# Mutating a nanobody against the protease Prp

The target was the ribosomal processing cysteine protease Prp from Lactobacillales: MIKVQFKENQDKHFVSMEISGHAMAGDYGEDVVCAGVSALSIALVNNLERMAGIQALVESDPEAGYLYVELPRELTAEQRALVDILFEQCQLALKEDIASNYPDYVQYVQG

The starting binder was a nanobody (VHH): EVQLVESGGGVVQPGGSLRLSCVASRIPFRLYRMAWYRQTPGNQRDWLATIRALGSTEYADSVKGRFTVSRDNAKNTVYLQMNSLRPEDTALYYCRDEIYDYWGQGTLVTVSS

Folding the sequences together gives this model.
């Protein structure tokens, strides 16, 4: 079971995204879903740099299926606007487009 | 200059409904996170609801299930639909741009029998 969680601060600004869980070898449906989750997650990290110039704190363990992305505490208003959209699009894709359609493989954890 | 103009306030009986509007000018509205707050005399402004650029919403527990925030990007407008109104909902209601922290002037809602 892949678990996806987003965290927000008291002002409802995004703080982090955490993905954990194991891909089961030989499960075709899980392999496709894992590839989708990975593509969205990697795109988020790369687009934070490309669009907002942000180097997030990234902790990963690919063998454990673990990825953690944390935003810097201080962002300009322009960076915050870009980050807000980038995180929201990733959150909606993981929650509504993947977890909602593949509940046996992905659980969206309310943070 | 950025301007946020609220409207739709008025006097309503308990159990009634009102729809507030906030028209934004001179911002790329579709990219902005918007929120509603309210304030009673002598108190801080209380957060009520947020709507993000892509439509995700969040609500304060005190209004969840009764209030609905929505947006119309073609009209640069954010709405607050208020149902099942109670006397404790009497307040001055403000919209806010949560990216650059602009505030509107407020619109008064009075709920009285």
């Amino acid at each position: 079971m892949i678990k996806v969680q987003f965290k927000e601060n008291q002002d409802k600004h995004f703080v982090s995204m955490e993905i954990s869980g194991h891909a089961m070898a030989g499960d075709y449906g899980e392999d496709v879903v894992c590839a989708g989750v990975s593509a969205l997650s990697i795109a988020l990290v790369n687009n934070l740099e490309r669009m907002a110039g942000i180097q997030a704190l990234v902790e990963s363990d690919p063998e454990a299926g673990y990825l953690y992305v944390e935003l810097p505490r201080e962002l300009t208003a322009e960076q915050r606007a870009l980050v807000d959209i980038l995180f929201e699009q990733c959150q909606l894709a993981l929650k509504e487009d993947i977890a909602s359609n593949y509940p046996d493989y992905v659980q969206y954890v309310q943070g | 200059e950025v301007q946020l103009v609220e409207s739709g306030g008025g006097v309503v009986q308990p159990g009634g409904s009102l729809r507030l509007s906030c028209v934004a000018s001179r911002i790329p509205f579709r990219l902005y996170r918007m929120a509603w707050y309210r304030q009673t005399p002598g108190n801080q402004r209380d957060w009520l609801a947020t709507i993000r650029a892509l439509g995700s919403t969040e609500y304060a527990d005190s209004v969840k299930g009764r209030f609905t925030v929505s947006r119309d990007n073609a009209k640069n407008t954010v709405y607050l639909q208020m149902n099942s109104l109670r006397p404790e909902d009497t307040a001055l209601y403000y919209c806010r741009d949560e990216i650059y922290d602009y505030w509107g002037q407020g619109t008064l809602v009075t709920v009285s029998s």

The site combined a helical surface of the target (A77, R80, A81, D84, I85, E88, Q89, Q91, L92) with strand residue E8 and the loop from D11 to F14. Residues are numbered sequentially along each chain, not by an antibody scheme. All structures and binding effects here were inferred by computation rather than observed. Each mutant was made from the current lead, the best design up to that point, and compared with it.

Mutant 1 was L54F+I99Y. The binder's L54, in CDR2, lay against target E88, Q89 and L92 and made a backbone hydrogen bond to E88, while its I99, in CDR3, touched target A81. Under this pair, predicted binding was strongly disfavoured. No reliable binding arrangement emerged, so neither aromatic ring could be singled out.

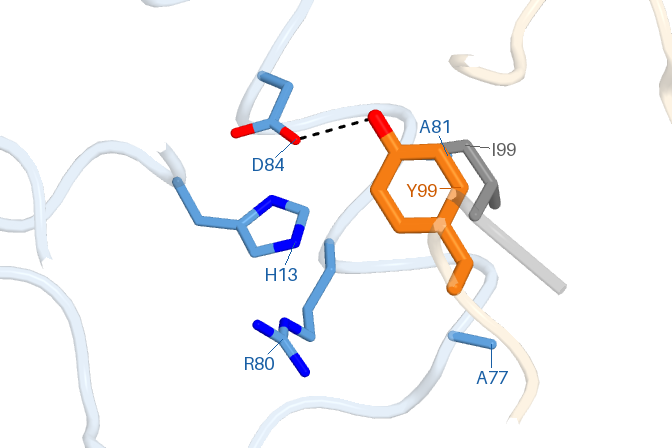
I99Y near target H13, A77, R80, A81 and D84, with the old side chain gray, the new one orange and target residues blue. These views use one predicted model apiece and draw its polar contacts as dashes; only those that persist from model to model count as bonds in the text.

Mutant 2 was A53K+L54Q. In CDR2, A53 only grazed target I85 and E88, next to the closely seated L54. The probable effect was a large impairment. The model could not place the binder with confidence; two long polar side chains may have suited this partly hydrophobic patch poorly.

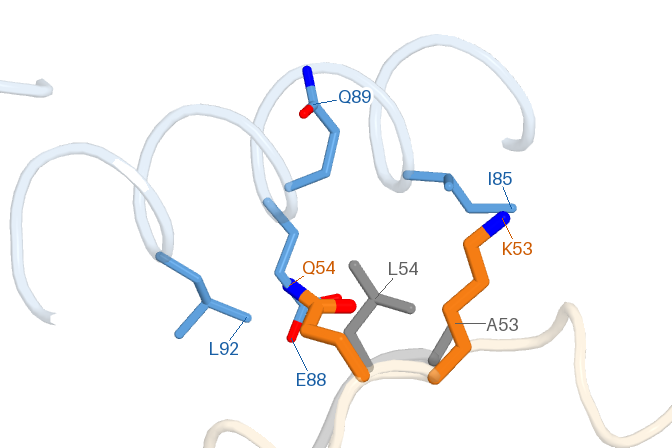
A53K+L54Q, laid onto the earlier design's pose, near target I85, E88, Q89 and L92.

Mutant 3 was R52N+I99M. Besides I99, this changed CDR2's R52, which formed salt bridges with target E8 and D84, hydrogen-bonded to the K12 backbone and rested on F14 and E88. Predicted affinity fell sharply, again without a dependable structure. Asparagine lacks arginine's reach and charge, although I99M may also have contributed.

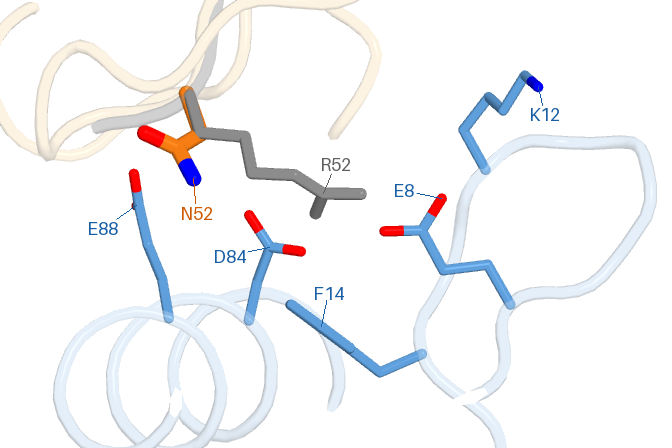
R52N, laid onto the earlier design's pose, near target E8, K12, F14, D84 and E88.

Mutant 4 was E58F+E98Q. CDR2's E58 touched target K12 but sat near the like-charged E8, and CDR3's E98 brushed target H13. Modelled binding was stronger, and this became the current lead. F58 kept the K12 contact and Q98 remained peripheral, while the binder's R52 lost its D84 salt bridge and gained a hydrogen bond to Q91. Removing negative charge near an acidic surface plausibly helped, though neither mutation was isolated.

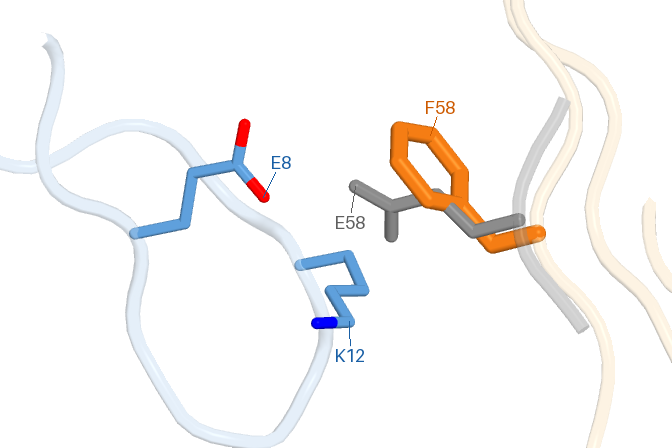
E58F near target E8 and K12.

Mutant 5 was L31F+I99T. CDR1's L31 leaned on target I85, while I99 now touched target A77 and A81 and made a backbone hydrogen bond to R80. The model suggested lower affinity. F31 still met I85, but T99 kept only A81, so reduced coverage of the helix was one possible cause.

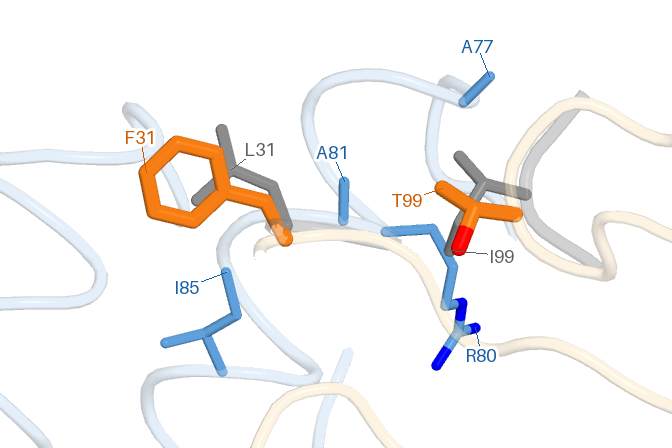
L31F+I99T near target A77, R80, A81 and I85.

Mutant 6 was R52Y+I99Y, replacing the arginine paired with target E8 and the isoleucine on target A77 and A81. The predicted grip was looser. Y52 kept most contacts, but its E8 salt bridge became a hydrogen bond and the Q91 bond disappeared. Y99 spread over H13, R80, A81 and D84, while the binder's R33 lost contacts with the target loop. The extra aromatic surface apparently did not offset these losses.

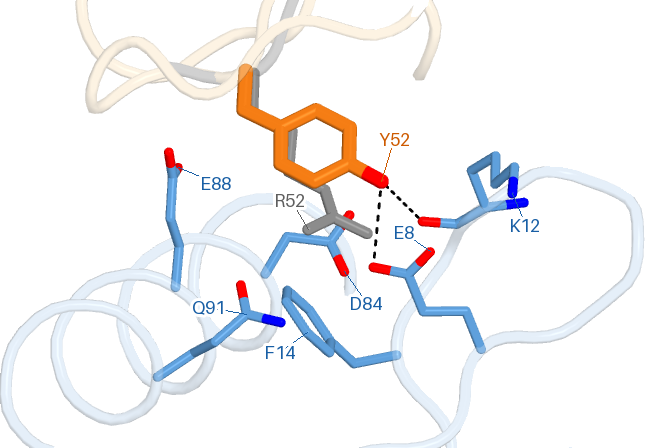
R52Y near target E8, K12, F14, D84, E88 and Q91.

Mutant 7 was R52K+L54F, changing two CDR2 residues that both rested on target E88. Predicted binding was heavily disfavoured, and no trustworthy arrangement was found. Keeping a positive charge at 52 was not enough in this combination.

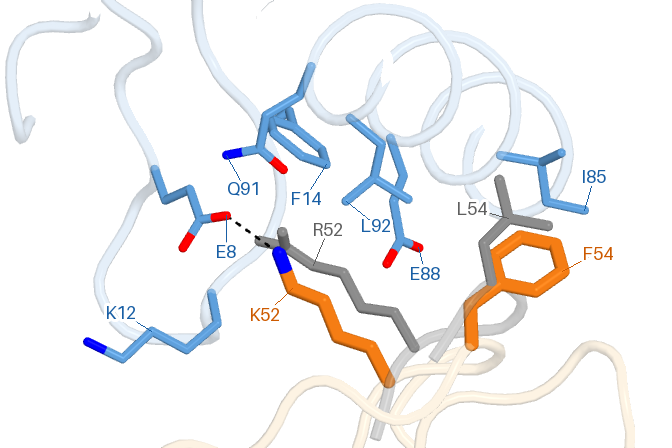
R52K+L54F near target E8, K12, F14, I85, E88 and L92.

Mutant 8 was F58S, removing the ring that lay on target K12. It was probably a wash, and the current lead stayed. S58 only skimmed E8, while the binder's framework residue W47 regained contact with K12. The ring thus seemed dispensable, suggesting that any benefit of E58F had come from removing the acid.

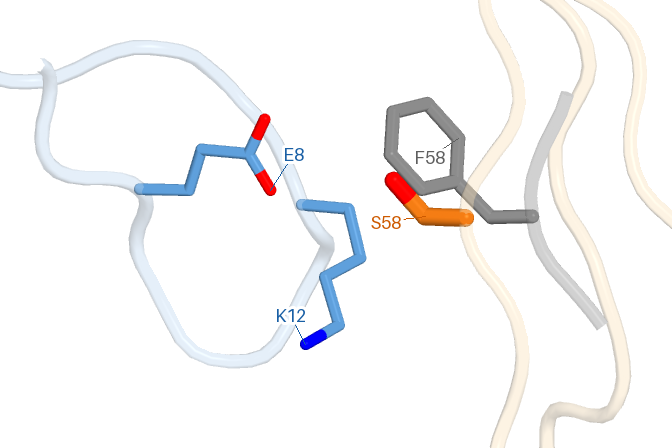
F58S near target E8 and K12.

Mutant 9 was R33S. In the current lead, CDR1's R33 hydrogen-bonded to the backbone of target D11 and K12, touched H13 and formed a salt bridge with D84. Predicted affinity went up, and the mutation was kept. S33 made no lasting contact, but the binder's W47 and T50 settled against K12 and its R96 paired with D11. Despite its own contacts, the arginine may have kept its neighbours from the target loop.

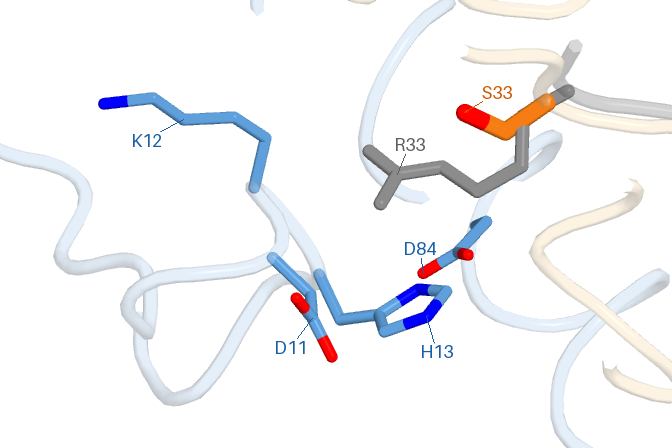
R33S near target D11, K12, H13 and D84.

Mutant 10 was S33Q+S56T. S33 stood clear of the target, while CDR2's S56 hydrogen-bonded to target E88 through both backbone and side chain. Computed binding was stronger than the current lead's, and both mutations were carried forward. Q33 reached the D11 backbone, T56 preserved the E88 bonds, and the binder's F58 gained contact with E8. Glutamine may have restored a loop bond without arginine's size or charge, but the credit could not be divided.

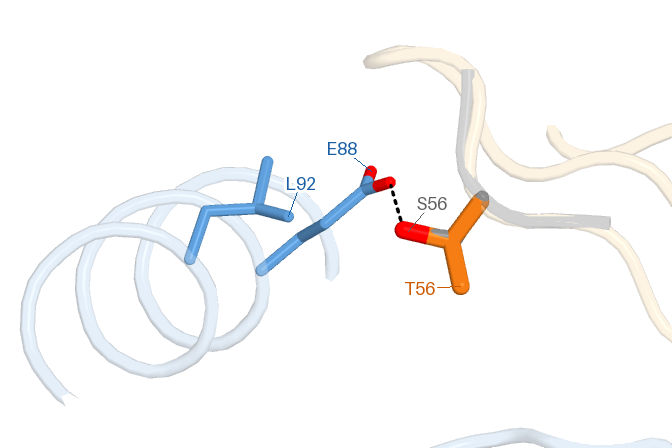
S56T near target E88 and L92.

Mutant 11 was Q33F+F58L. Q33 bonded to the backbone of target D11, and F58 lay on target E8 and K12. The model put affinity lower than before. F33 met K12 and H13 but could not supply the hydrogen bond, L58 kept only K12, and the binder's T50 lost K12. The loop seemed to prefer a polar partner at 33, though F58L confounded the comparison.

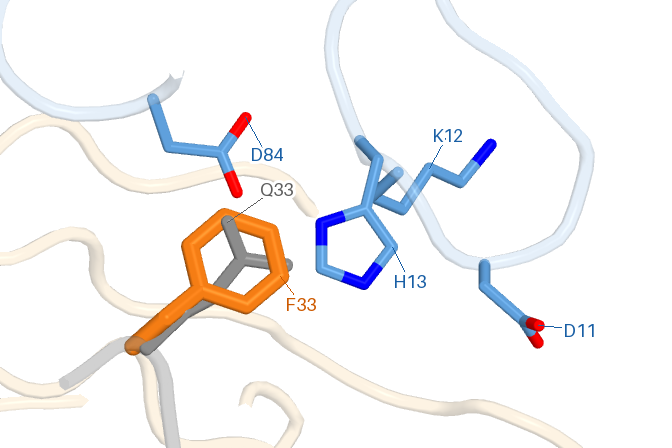
Q33F near target D11, K12, H13 and D84.

Mutant 12 was T56R, replacing a small residue hydrogen-bonded to target E88. The modelled grip was much looser. R56 hardly reached E88 or Q91, and its hydrogen bonds were gone. The binder's R52 gained an E88 salt bridge, but its L31 left I85. E88 apparently needed close hydrogen bonding more than another positive charge nearby.

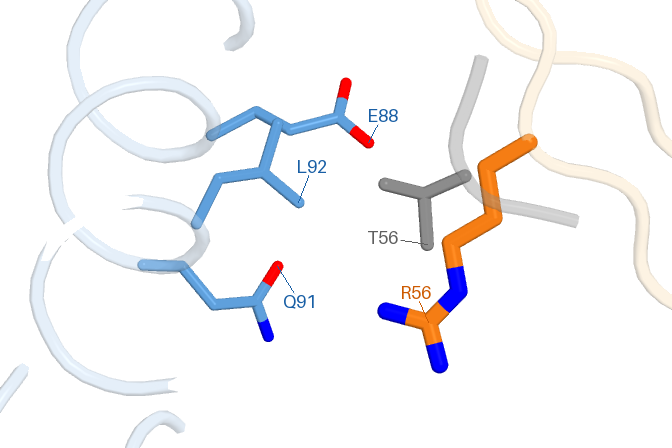
T56R near target E88, Q91 and L92.

Mutant 13 was L54F+T56S. Both original residues bonded to target E88, and L54 also covered Q89 and L92. Interaction with the target was predicted to be strongly disfavoured. F54 shifted toward I85 and away from Q89 and L92, and the binder's G55 and S56 were left without E88 bonds. Serine had made those bonds in earlier designs, which pointed to the ring as the likelier cause.

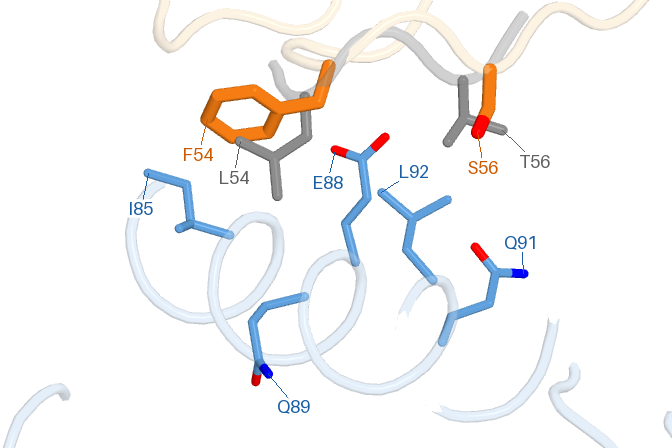
L54F+T56S near target I85, E88, Q89, Q91 and L92.

Mutant 14 was L54Y, changing only the leucine on target E88, Q89 and L92. A large impairment was predicted. Y54 also moved toward I85, the binder's A53 lost that contact, and its G55 and T56 lost their backbone bonds to E88. This single mutation suggested that a bulky ring at 54 dislodges the whole CDR2 turn.

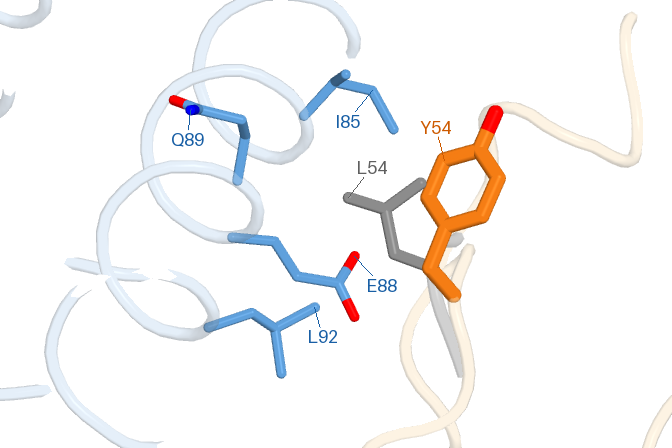
L54Y near target I85, E88, Q89 and L92.

Mutant 15 was L31I, at the CDR1 contact with target I85. Predicted affinity held steady, and L31 was retained. I31 touched both A81 and I85, so either aliphatic shape seemed adequate for this hydrophobic spot.

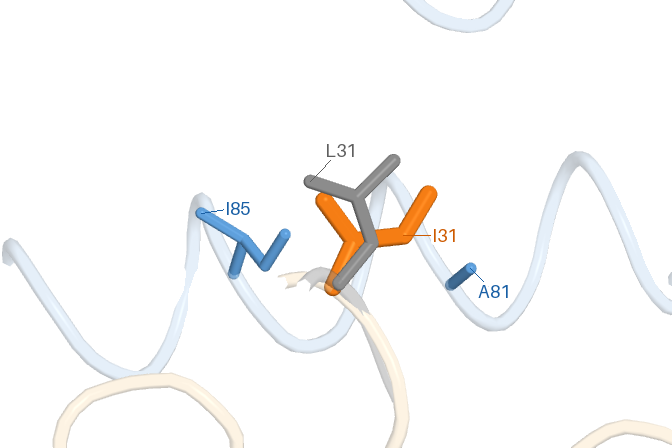
L31I near target A81 and I85.

Mutant 16 was F58R+Y100S. F58 lay on target E8 and K12, and CDR3's Y100 on target A77. Modelled binding was stronger, making this the current lead. R58 formed a salt bridge with E8, despite the like-charged K12 beside it, while S100 made no stable contact. The binder's Y37 also bonded to D11, and its T56 nestled against E88 and L92. The new charge pair was a plausible reason, though F58R was not tested alone.

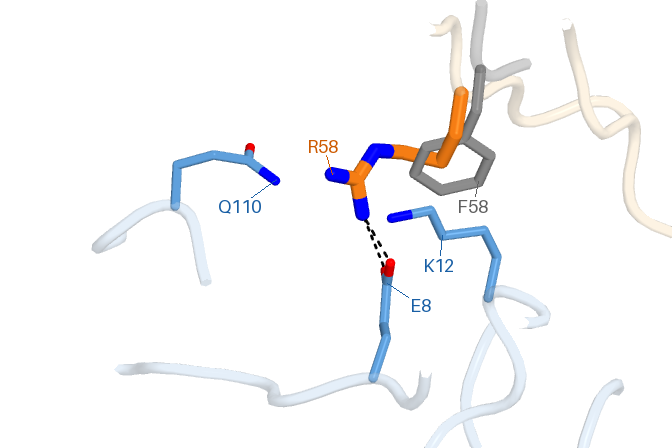
F58R near target E8, K12 and Q110.

Mutant 17 was Y32A+R58E. CDR1's Y32 rested on target A81, and R58 paired with target E8. The model suggested that affinity dropped. A32 lost its contact, and the binder's Y37 lost D11. E58 paired with K12 but faced E8 with like charge, consistent with an acid being unwelcome here, although losing the tyrosine could also have mattered.

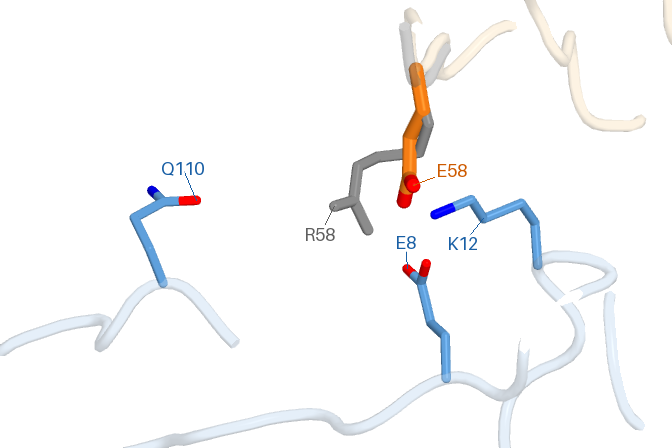
R58E near target E8, K12 and Q110.

Mutant 18 was Q33K+R52K. Q33 bonded to the backbone of target D11 and K12, and R52 to target E8 and the K12 backbone. The computed grip was looser. K33 gained H13 and a D84 salt bridge but lost D11, while K52 kept E8 and lost the backbone bond. Lysine may have been unable to reproduce arginine's spread of hydrogen bonds at 52, and K33 echoed the contacts of the discarded R33.

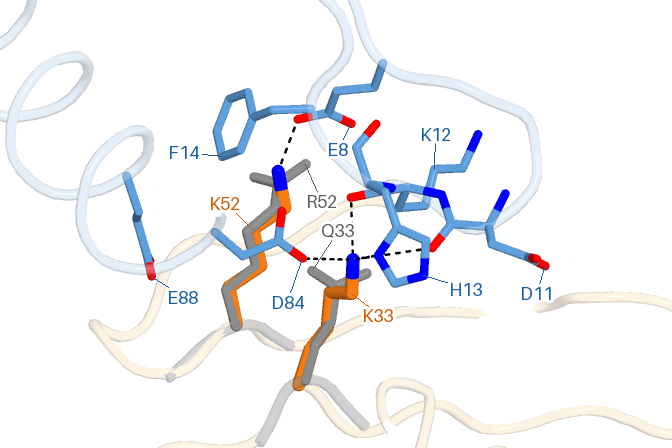
Q33K+R52K near target E8, D11, K12, H13, F14, D84 and E88.

Mutant 19 was L31I+Q98T. L31 touched target I85, and Q98 hydrogen-bonded to the backbone of target D11 and to H13. Predicted binding was essentially unaffected, so the current lead stayed. I31 again added A81, and T98 gained a side-chain bond to H13, while the binder's positions 37 and 98 both lost D11. These changes may have cancelled out.

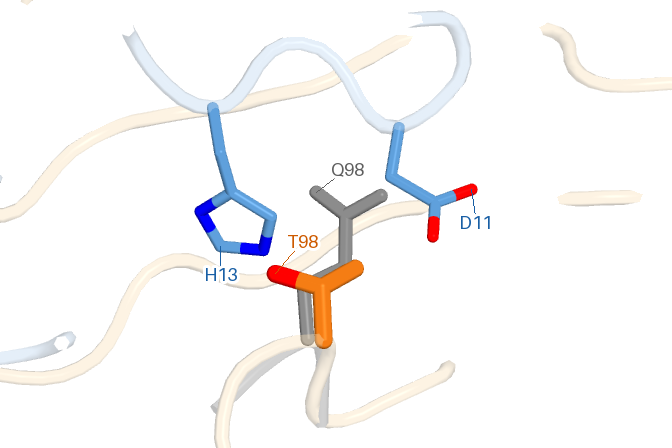
Q98T near target D11 and H13.

The best design overall was mutant 16, which carried R33Q+S56T+E58R+E98Q+Y100S and was predicted, with a confidently modelled interface, to bind far better than the start: EVQLVESGGGVVQPGGSLRLSCVASRIPFRLYQMAWYRQTPGNQRDWLATIRALGTTRYADSVKGRFTVSRDNAKNTVYLQMNSLRPEDTALYYCRDQISDYWGQGTLVTVSS

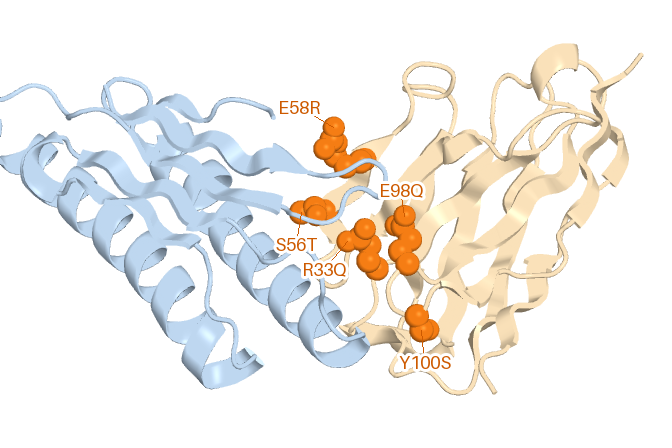
The final complex, with the target pale blue, the binder pale orange and side chains differing from the start as orange spheres.

Against this target, the predictions favoured a compact CDR2 turn, binder residues 53 to 56, hydrogen-bonded around target E88. That meant leucine at 54, against Q89 and L92, and a small hydroxyl-bearing residue at 56. Aromatic rings at 54 and arginine at 56 were the clearest things to avoid. Target E8 was best served by arginines at binder positions 52 and 58. Every replacement of R52 fared worse, though always alongside another mutation, while 58 tolerated neutral residues and seemed to disfavour an acid.

Facing the target's D11 to H13 loop, the predictions favoured a neutral polar residue at binder position 33 over a long cation or a ring, with Y37, W47, T50, R96 and a polar residue at 98 completing the contacts. Along the helix from A77 to I85, they favoured keeping hydrophobic cover from the binder's leucine or isoleucine at 31, Y32 and I99, whereas Y100 appeared expendable.